The starting design is a nanobody of 115 residues, set against a YHS domain protein from Flavobacteriaceae.

Target: MWMSFEFYGQQEAIYNEQNGFIAKGYDVVSYFEKKPEKGIFNFKVNYKGAHLMFSSQVHLELFNSDPEKYFPQYGGWCAYAMAVSGQKVHVNPKTYEIRDAKLYLFYNRYFDNTYSKWLNENPEKLGLQADKYWDQIKNSL

Starting design: QVQLVESGGGLVQAGGSLRLSCAASGFTFSAKDMAWYRQAPGKEREWVAAISSDGSRTKYADSVKGRFTISRDNAKNTVYLQMNSLKPEDTAVYYCYVDIYNEYWGQGTQVTVSA

Numbering is sequential along each chain, and residues are the binder's unless assigned to the target. The structures and binding effects described here all come from computation, not experiment.

The nanobody gathers around a target loop bearing Arg109, Tyr110 and Phe111. Ala35, Trp47 and Ala50 lie against target Tyr110, which hydrogen-bonds to framework Tyr37. Asp33, Ala50, Ser52, Arg57 and Lys59 surround target Phe111. In CDR3, Tyr97 hydrogen-bonds to target Arg109, while Asp99 and Glu103 form salt bridges with it. Tyr101 reaches target Gln10 and His90, and Asn102 bonds to the backbone of target Asn19. This is our first working design.

## Mutant 1: positions 32 and 58

Variant p.Lys32Tyr/p.Thr58Pro is predicted to lower affinity. Lys32 in CDR1 has no lasting target contact, and Thr58 in CDR2 only grazes target Phe111. The mutant has no reliable pose. Proline might distort the CDR2 backbone, but neither change is tested alone.

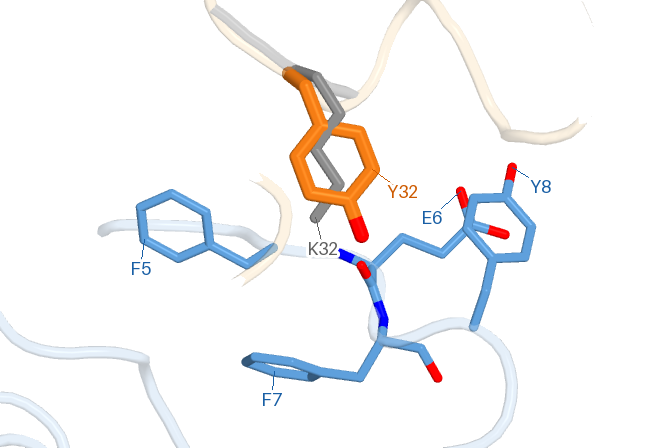
p.Lys32Tyr laid onto the earlier pose near target Phe5 to Tyr8, with the old side chain gray, the new one orange and target residues blue. In every panel, a dashed line is a polar contact in that particular model; a bond that most other predictions lack is treated as absent in the text.

## Mutant 2: position 101

The p.Tyr101Phe mutant should, by prediction, bind about as well as the working design. The pose shifts: the ring trades target Gln10 for Gln11, and its backbone hydrogen-bonds to target His90. Asp99 also bonds to that histidine, while Asn102 releases target Asn19. The tyrosine hydroxyl seems dispensable, but the working design stays unchanged.

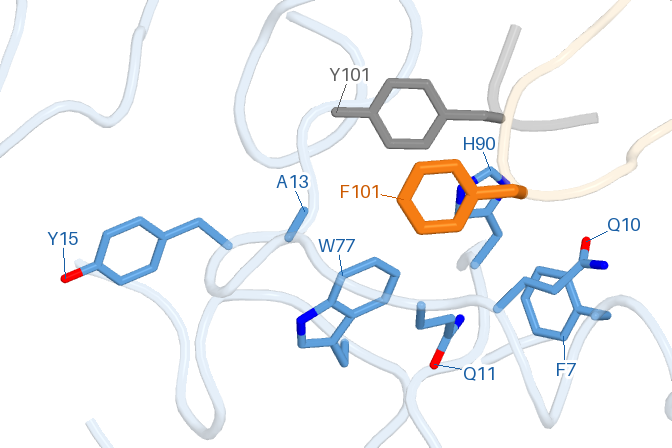
p.Tyr101Phe with target residues including Gln10, Gln11 and His90.

## Mutant 3: position 57

With p.Arg57Tyr on the binder, predicted affinity decreases. Arg57 in CDR2 lies along target Phe111 and hydrogen-bonds to its backbone. Tyrosine yields no dependable pose, perhaps because a rigid ring cannot follow the path of a flexible, charged chain.

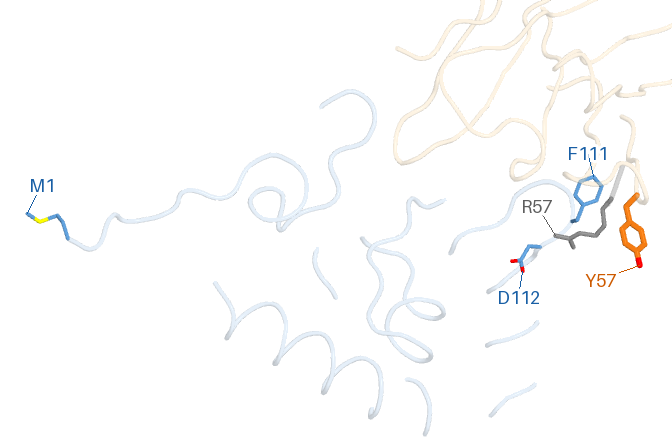
p.Arg57Tyr with target Met1, Phe111 and Asp112.

## Mutant 4: position 101

Were the binder to take on p.Tyr101Gly, the expected result would be better binding. The ring's contacts with target Gln10 and His90 give way to a hydrogen bond between the glycine backbone and that of target Asn19. Glu103 also bonds to target Asn19 but loses its salt bridge to target Arg109, and Ala50 leaves target Phe111. A small, flexible residue probably lets CDR3 approach more closely. We carry Gly101 forward.

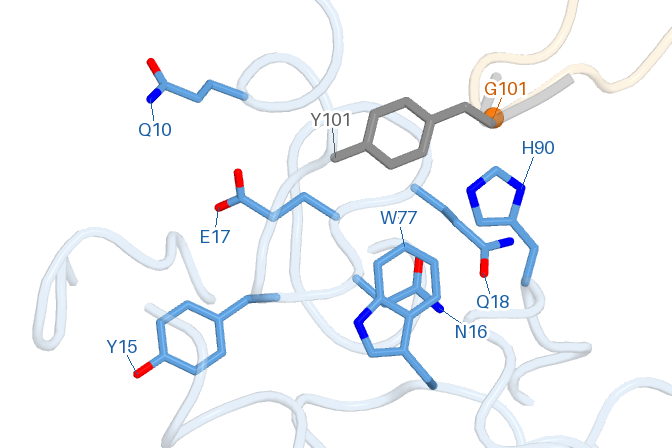
p.Tyr101Gly with target residues including Gln10, Gln18 and His90.

## Mutant 5: position 102

Variant p.Asn102Val is computed to be affinity-lowering. Asn102 hydrogen-bonds to the backbone of target Asn19, whereas valine, with no polar group on its side chain, merely brushes that residue. Tyr37 regains a bond to target Tyr110, apparently too little to compensate. Asn102 stays.

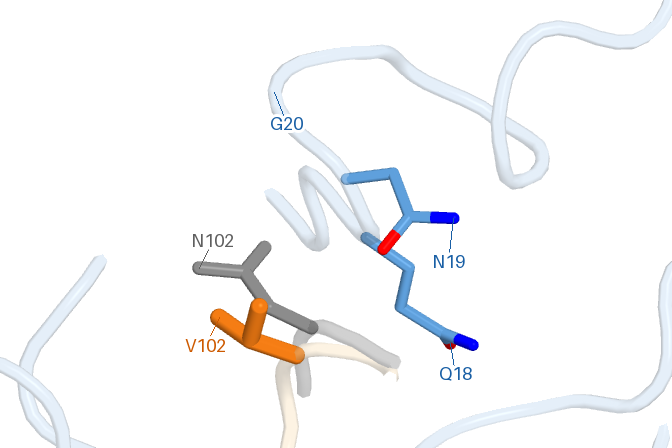
p.Asn102Val beside target Gln18, Asn19 and Gly20.

## Mutant 6: positions 57 and 99

The p.Arg57Asn/p.Asp99Gly mutant is expected to bind far less tightly than the working design. It shortens the side chain covering target Phe111 and removes the carboxylate that pairs with target Lys24 and Arg109. No trustworthy pose emerges, and either loss could be responsible.

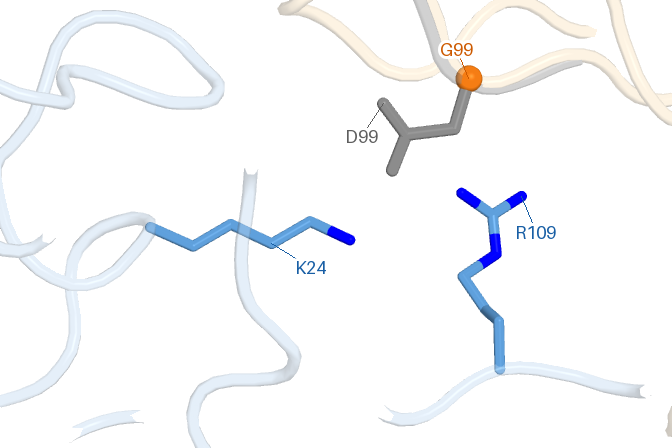
p.Asp99Gly laid onto the earlier pose beside target Lys24 and Arg109.

## Mutant 7: position 97

With p.Tyr97Arg, modelled affinity rises above that of the working design. Tyr97 by now only skims target Lys24, Arg109 and Tyr110. Arginine settles against target Arg109 despite their shared positive charge; the flat ends of arginines can stack, which may help here.

The pose also shifts. Tyr37 hydrogen-bonds to target Arg109 and Tyr110, and Ala50 returns to target Phe111. Trp47 and Lys59 lose their packing against target Tyr110, and Asp99 its salt bridge to target Lys24. The gain may belong to this whole rearrangement. We keep Arg97, and Gly101 and Asn102 now face target His90.

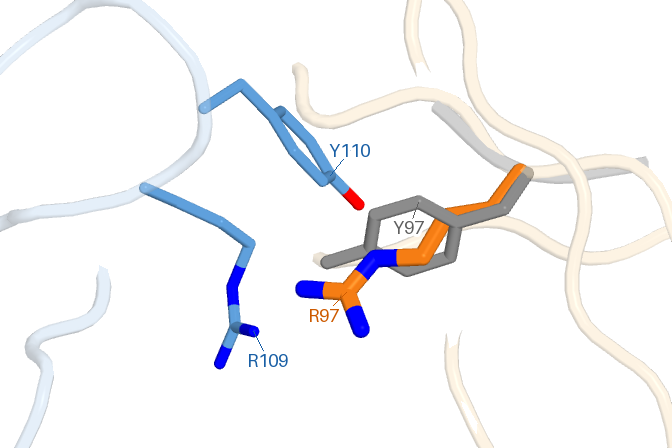
p.Tyr97Arg beside target Arg109 and Tyr110, with the old binder laid onto the new pose.

## Mutant 8: position 101

Introducing p.Gly101Trp would bring a large predicted loss of binding. Glycine makes a backbone-to-backbone hydrogen bond with target His90. Tryptophan instead spreads over target residues including Ala81, Val84, Val89 and Tyr107, and bonds to target Asp112. The pose moves, parting Arg97 from target Arg109 and Asn102 from target His90. The bulky ring seems to win its contacts at the expense of better ones.

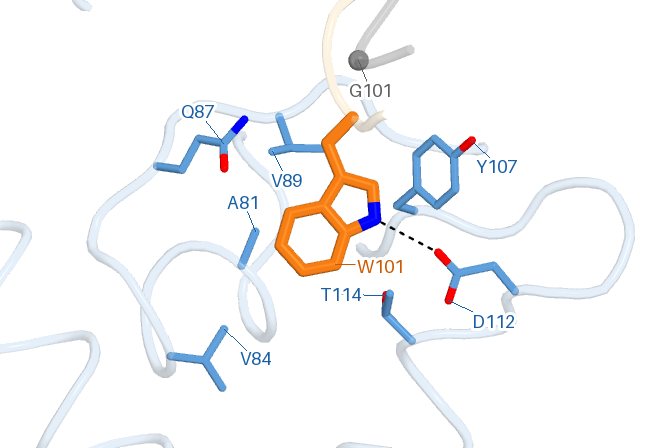
p.Gly101Trp among target residues including Val84, Val89, Tyr107 and Asp112.

## Mutant 9: position 102

Variant p.Asn102Val, made on the present working design, is predicted to enhance affinity. Asn102 touches and hydrogen-bonds to target His90. Valine keeps only the packing, and Glu103 stops packing against that histidine, so the contacts alone do not explain the gain.

Compare mutant 5, where the same change faces the backbone of target Asn19. A nonpolar side chain may suit a histidine ring better than an exposed peptide group. Val102 is carried forward.

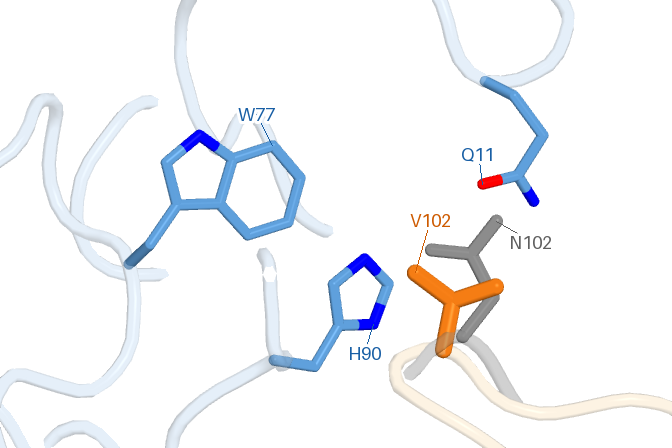
p.Asn102Val with target Gln11, Trp77 and His90.

## Mutant 10: position 103

The p.Glu103Thr mutant is predicted to bind more weakly than the working design. Threonine, like glutamate, hydrogen-bonds to target His90, and Tyr104 gains contact with target Phe7. The contacts show no obvious cost, though the lost negative charge may matter.

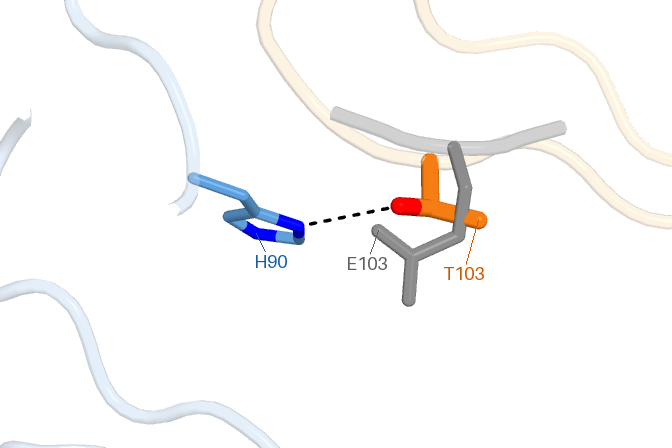
p.Glu103Thr beside target His90.

## Mutant 11: position 103

With p.Glu103Lys, computed affinity falls sharply. The glutamate that bonds to target His90 becomes a positive residue, and no reliable pose is found. Taken with the threonine result, this suggests a preference for negative charge, plausible with target Arg109 nearby. Glu103 stays.

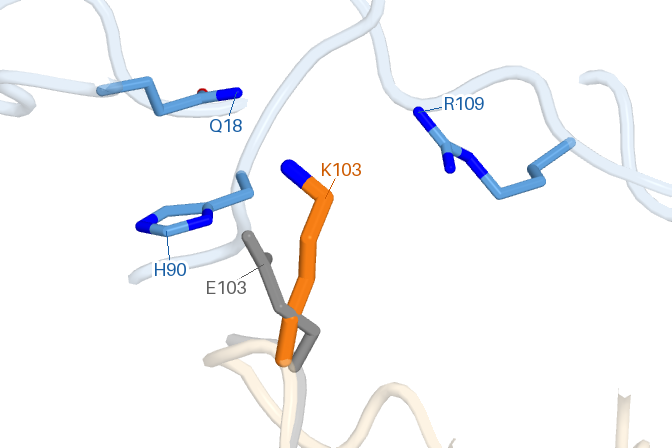
p.Glu103Lys laid onto the earlier pose with target Gln18, His90 and Arg109.

## Mutant 12: position 52

Were the binder to carry p.Ser52Val, much weaker binding would be expected. Ser52 in CDR2 sits against target Phe111, and with valine the complex has no well-defined arrangement. A nonpolar group might seem to suit that ring, but there is probably no room for a branched one.

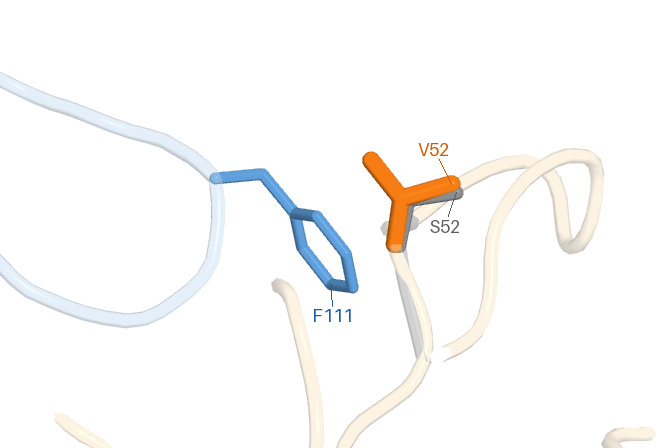
p.Ser52Val laid onto the earlier pose beside target Phe111.

## Mutant 13: positions 31 and 33

Variant p.Ala31Ser/p.Asp33Pro is modelled as affinity-enhancing. Neither alanine nor serine at 31 holds a target contact. Asp33 rests against target Phe111, whereas proline only grazes target Phe111 and Asp112. Arg97 gains a hydrogen bond to target Tyr110 and Glu103 again lies against target His90, while Tyr37 loses its bond to target Arg109.

Removing an acid near target Asp112, or stiffening CDR1, could help, but we cannot credit either change alone. Both enter the working design.

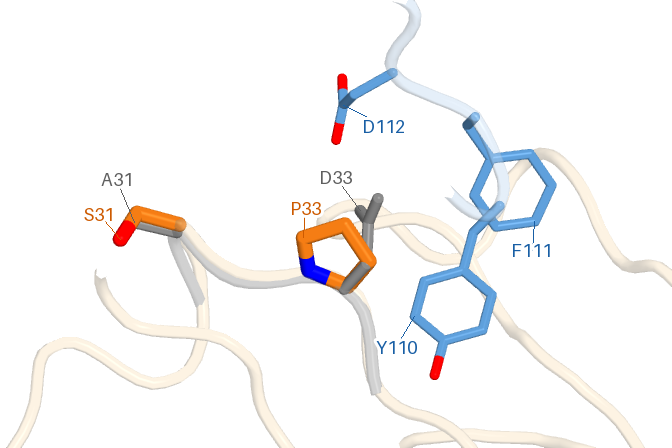
p.Ala31Ser/p.Asp33Pro with target Tyr110, Phe111 and Asp112.

## Mutant 14: position 101

The p.Gly101Gln mutant should bind less tightly than the working design, according to the prediction. Glutamine preserves the backbone bond to target His90, touches target Gln11 and Val89, and hydrogen-bonds to target Gln87. These additions do not explain a loss; the loop may simply favor the conformations open to glycine.

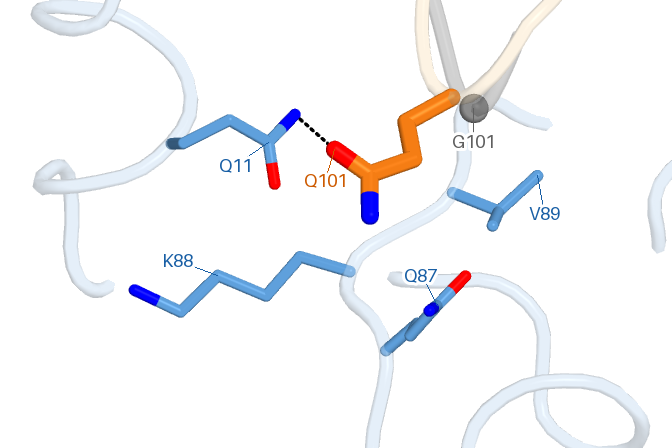
p.Gly101Gln with target Gln11, Gln87, Lys88 and Val89.

## Mutant 15: position 50

With p.Ala50Gly, predicted affinity drops steeply. The methyl group of Ala50 meets both target Tyr110 and Phe111, and without it no dependable pose remains. Glycine probably leaves a gap beside the rings or loosens the strand that supports them.

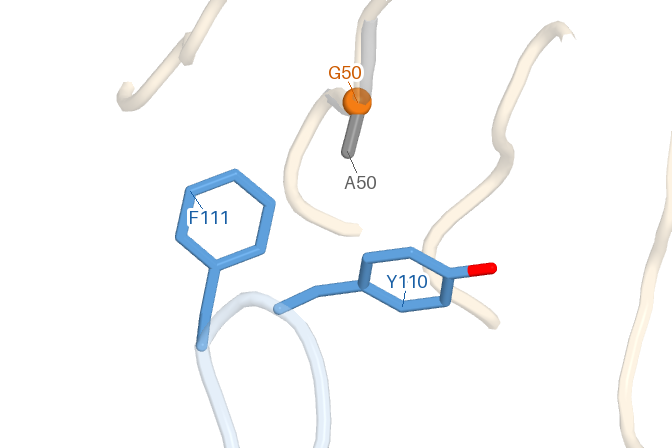
p.Ala50Gly laid onto the earlier pose beside target Tyr110 and Phe111.

## Mutant 16: position 57

Adopting p.Arg57Phe would cause a large loss of predicted binding. Arg57 lies against target Phe111, and its replacement gives no credible pose. As with tyrosine, a ring seems a poor substitute for arginine's reach and charge, so Arg57 stays.

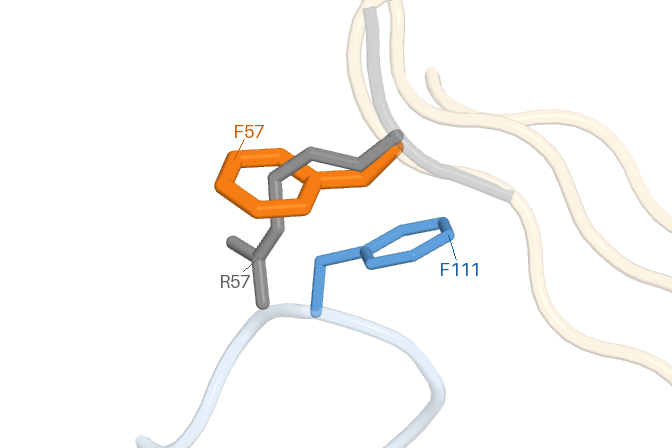
p.Arg57Phe laid onto the earlier pose beside target Phe111.

## What the target wants

The best design overall is mutant 13, which differs from the start by p.Ala31Ser/p.Asp33Pro/p.Tyr97Arg/p.Tyr101Gly/p.Asn102Val. It is predicted to bind far better than the starting design, and its interface is modelled with confidence.

Final design: QVQLVESGGGLVQAGGSLRLSCAASGFTFSSKPMAWYRQAPGKEREWVAAISSDGSRTKYADSVKGRFTISRDNAKNTVYLQMNSLKPEDTAVYYCRVDIGVEYWGQGTQVTVSA

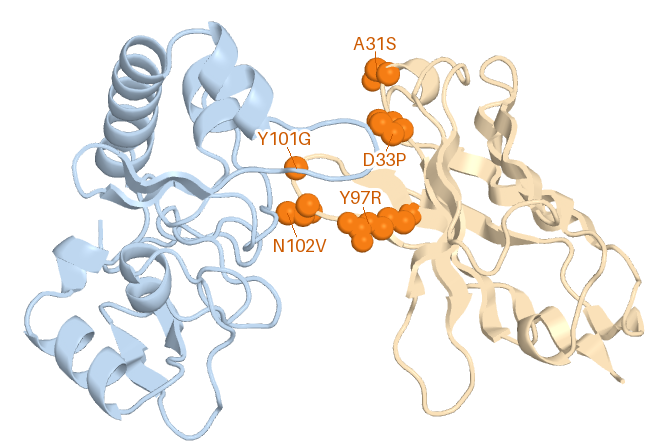
The final complex, with the target pale blue, the binder pale orange and side chains that differ from the start as orange spheres.

The predictions favor a close fit around target Tyr110 and Phe111. Small side chains at Ala35, Ala50 and Ser52 line this site, Tyr37 hydrogen-bonds to target Tyr110, and the long chains of Arg57 and Lys59 flank target Phe111. Ser31 and Pro33 are favored as a pair.

In CDR3, they favor Arg97 against target Arg109 and Tyr110, with Asp99 retained and bonding to target Tyr107. At target His90 they favor glycine at 101 for a backbone hydrogen bond, valine at 102 for packing, and an acidic Glu103.

They argue against glycine at 50, valine at 52, aromatic rings at 57, larger residues at 101, and a neutral or, above all, positive residue at 103. Valine at 102 is disfavored when it faces the target's backbone instead of His90, so each preference should be read with the pose in mind.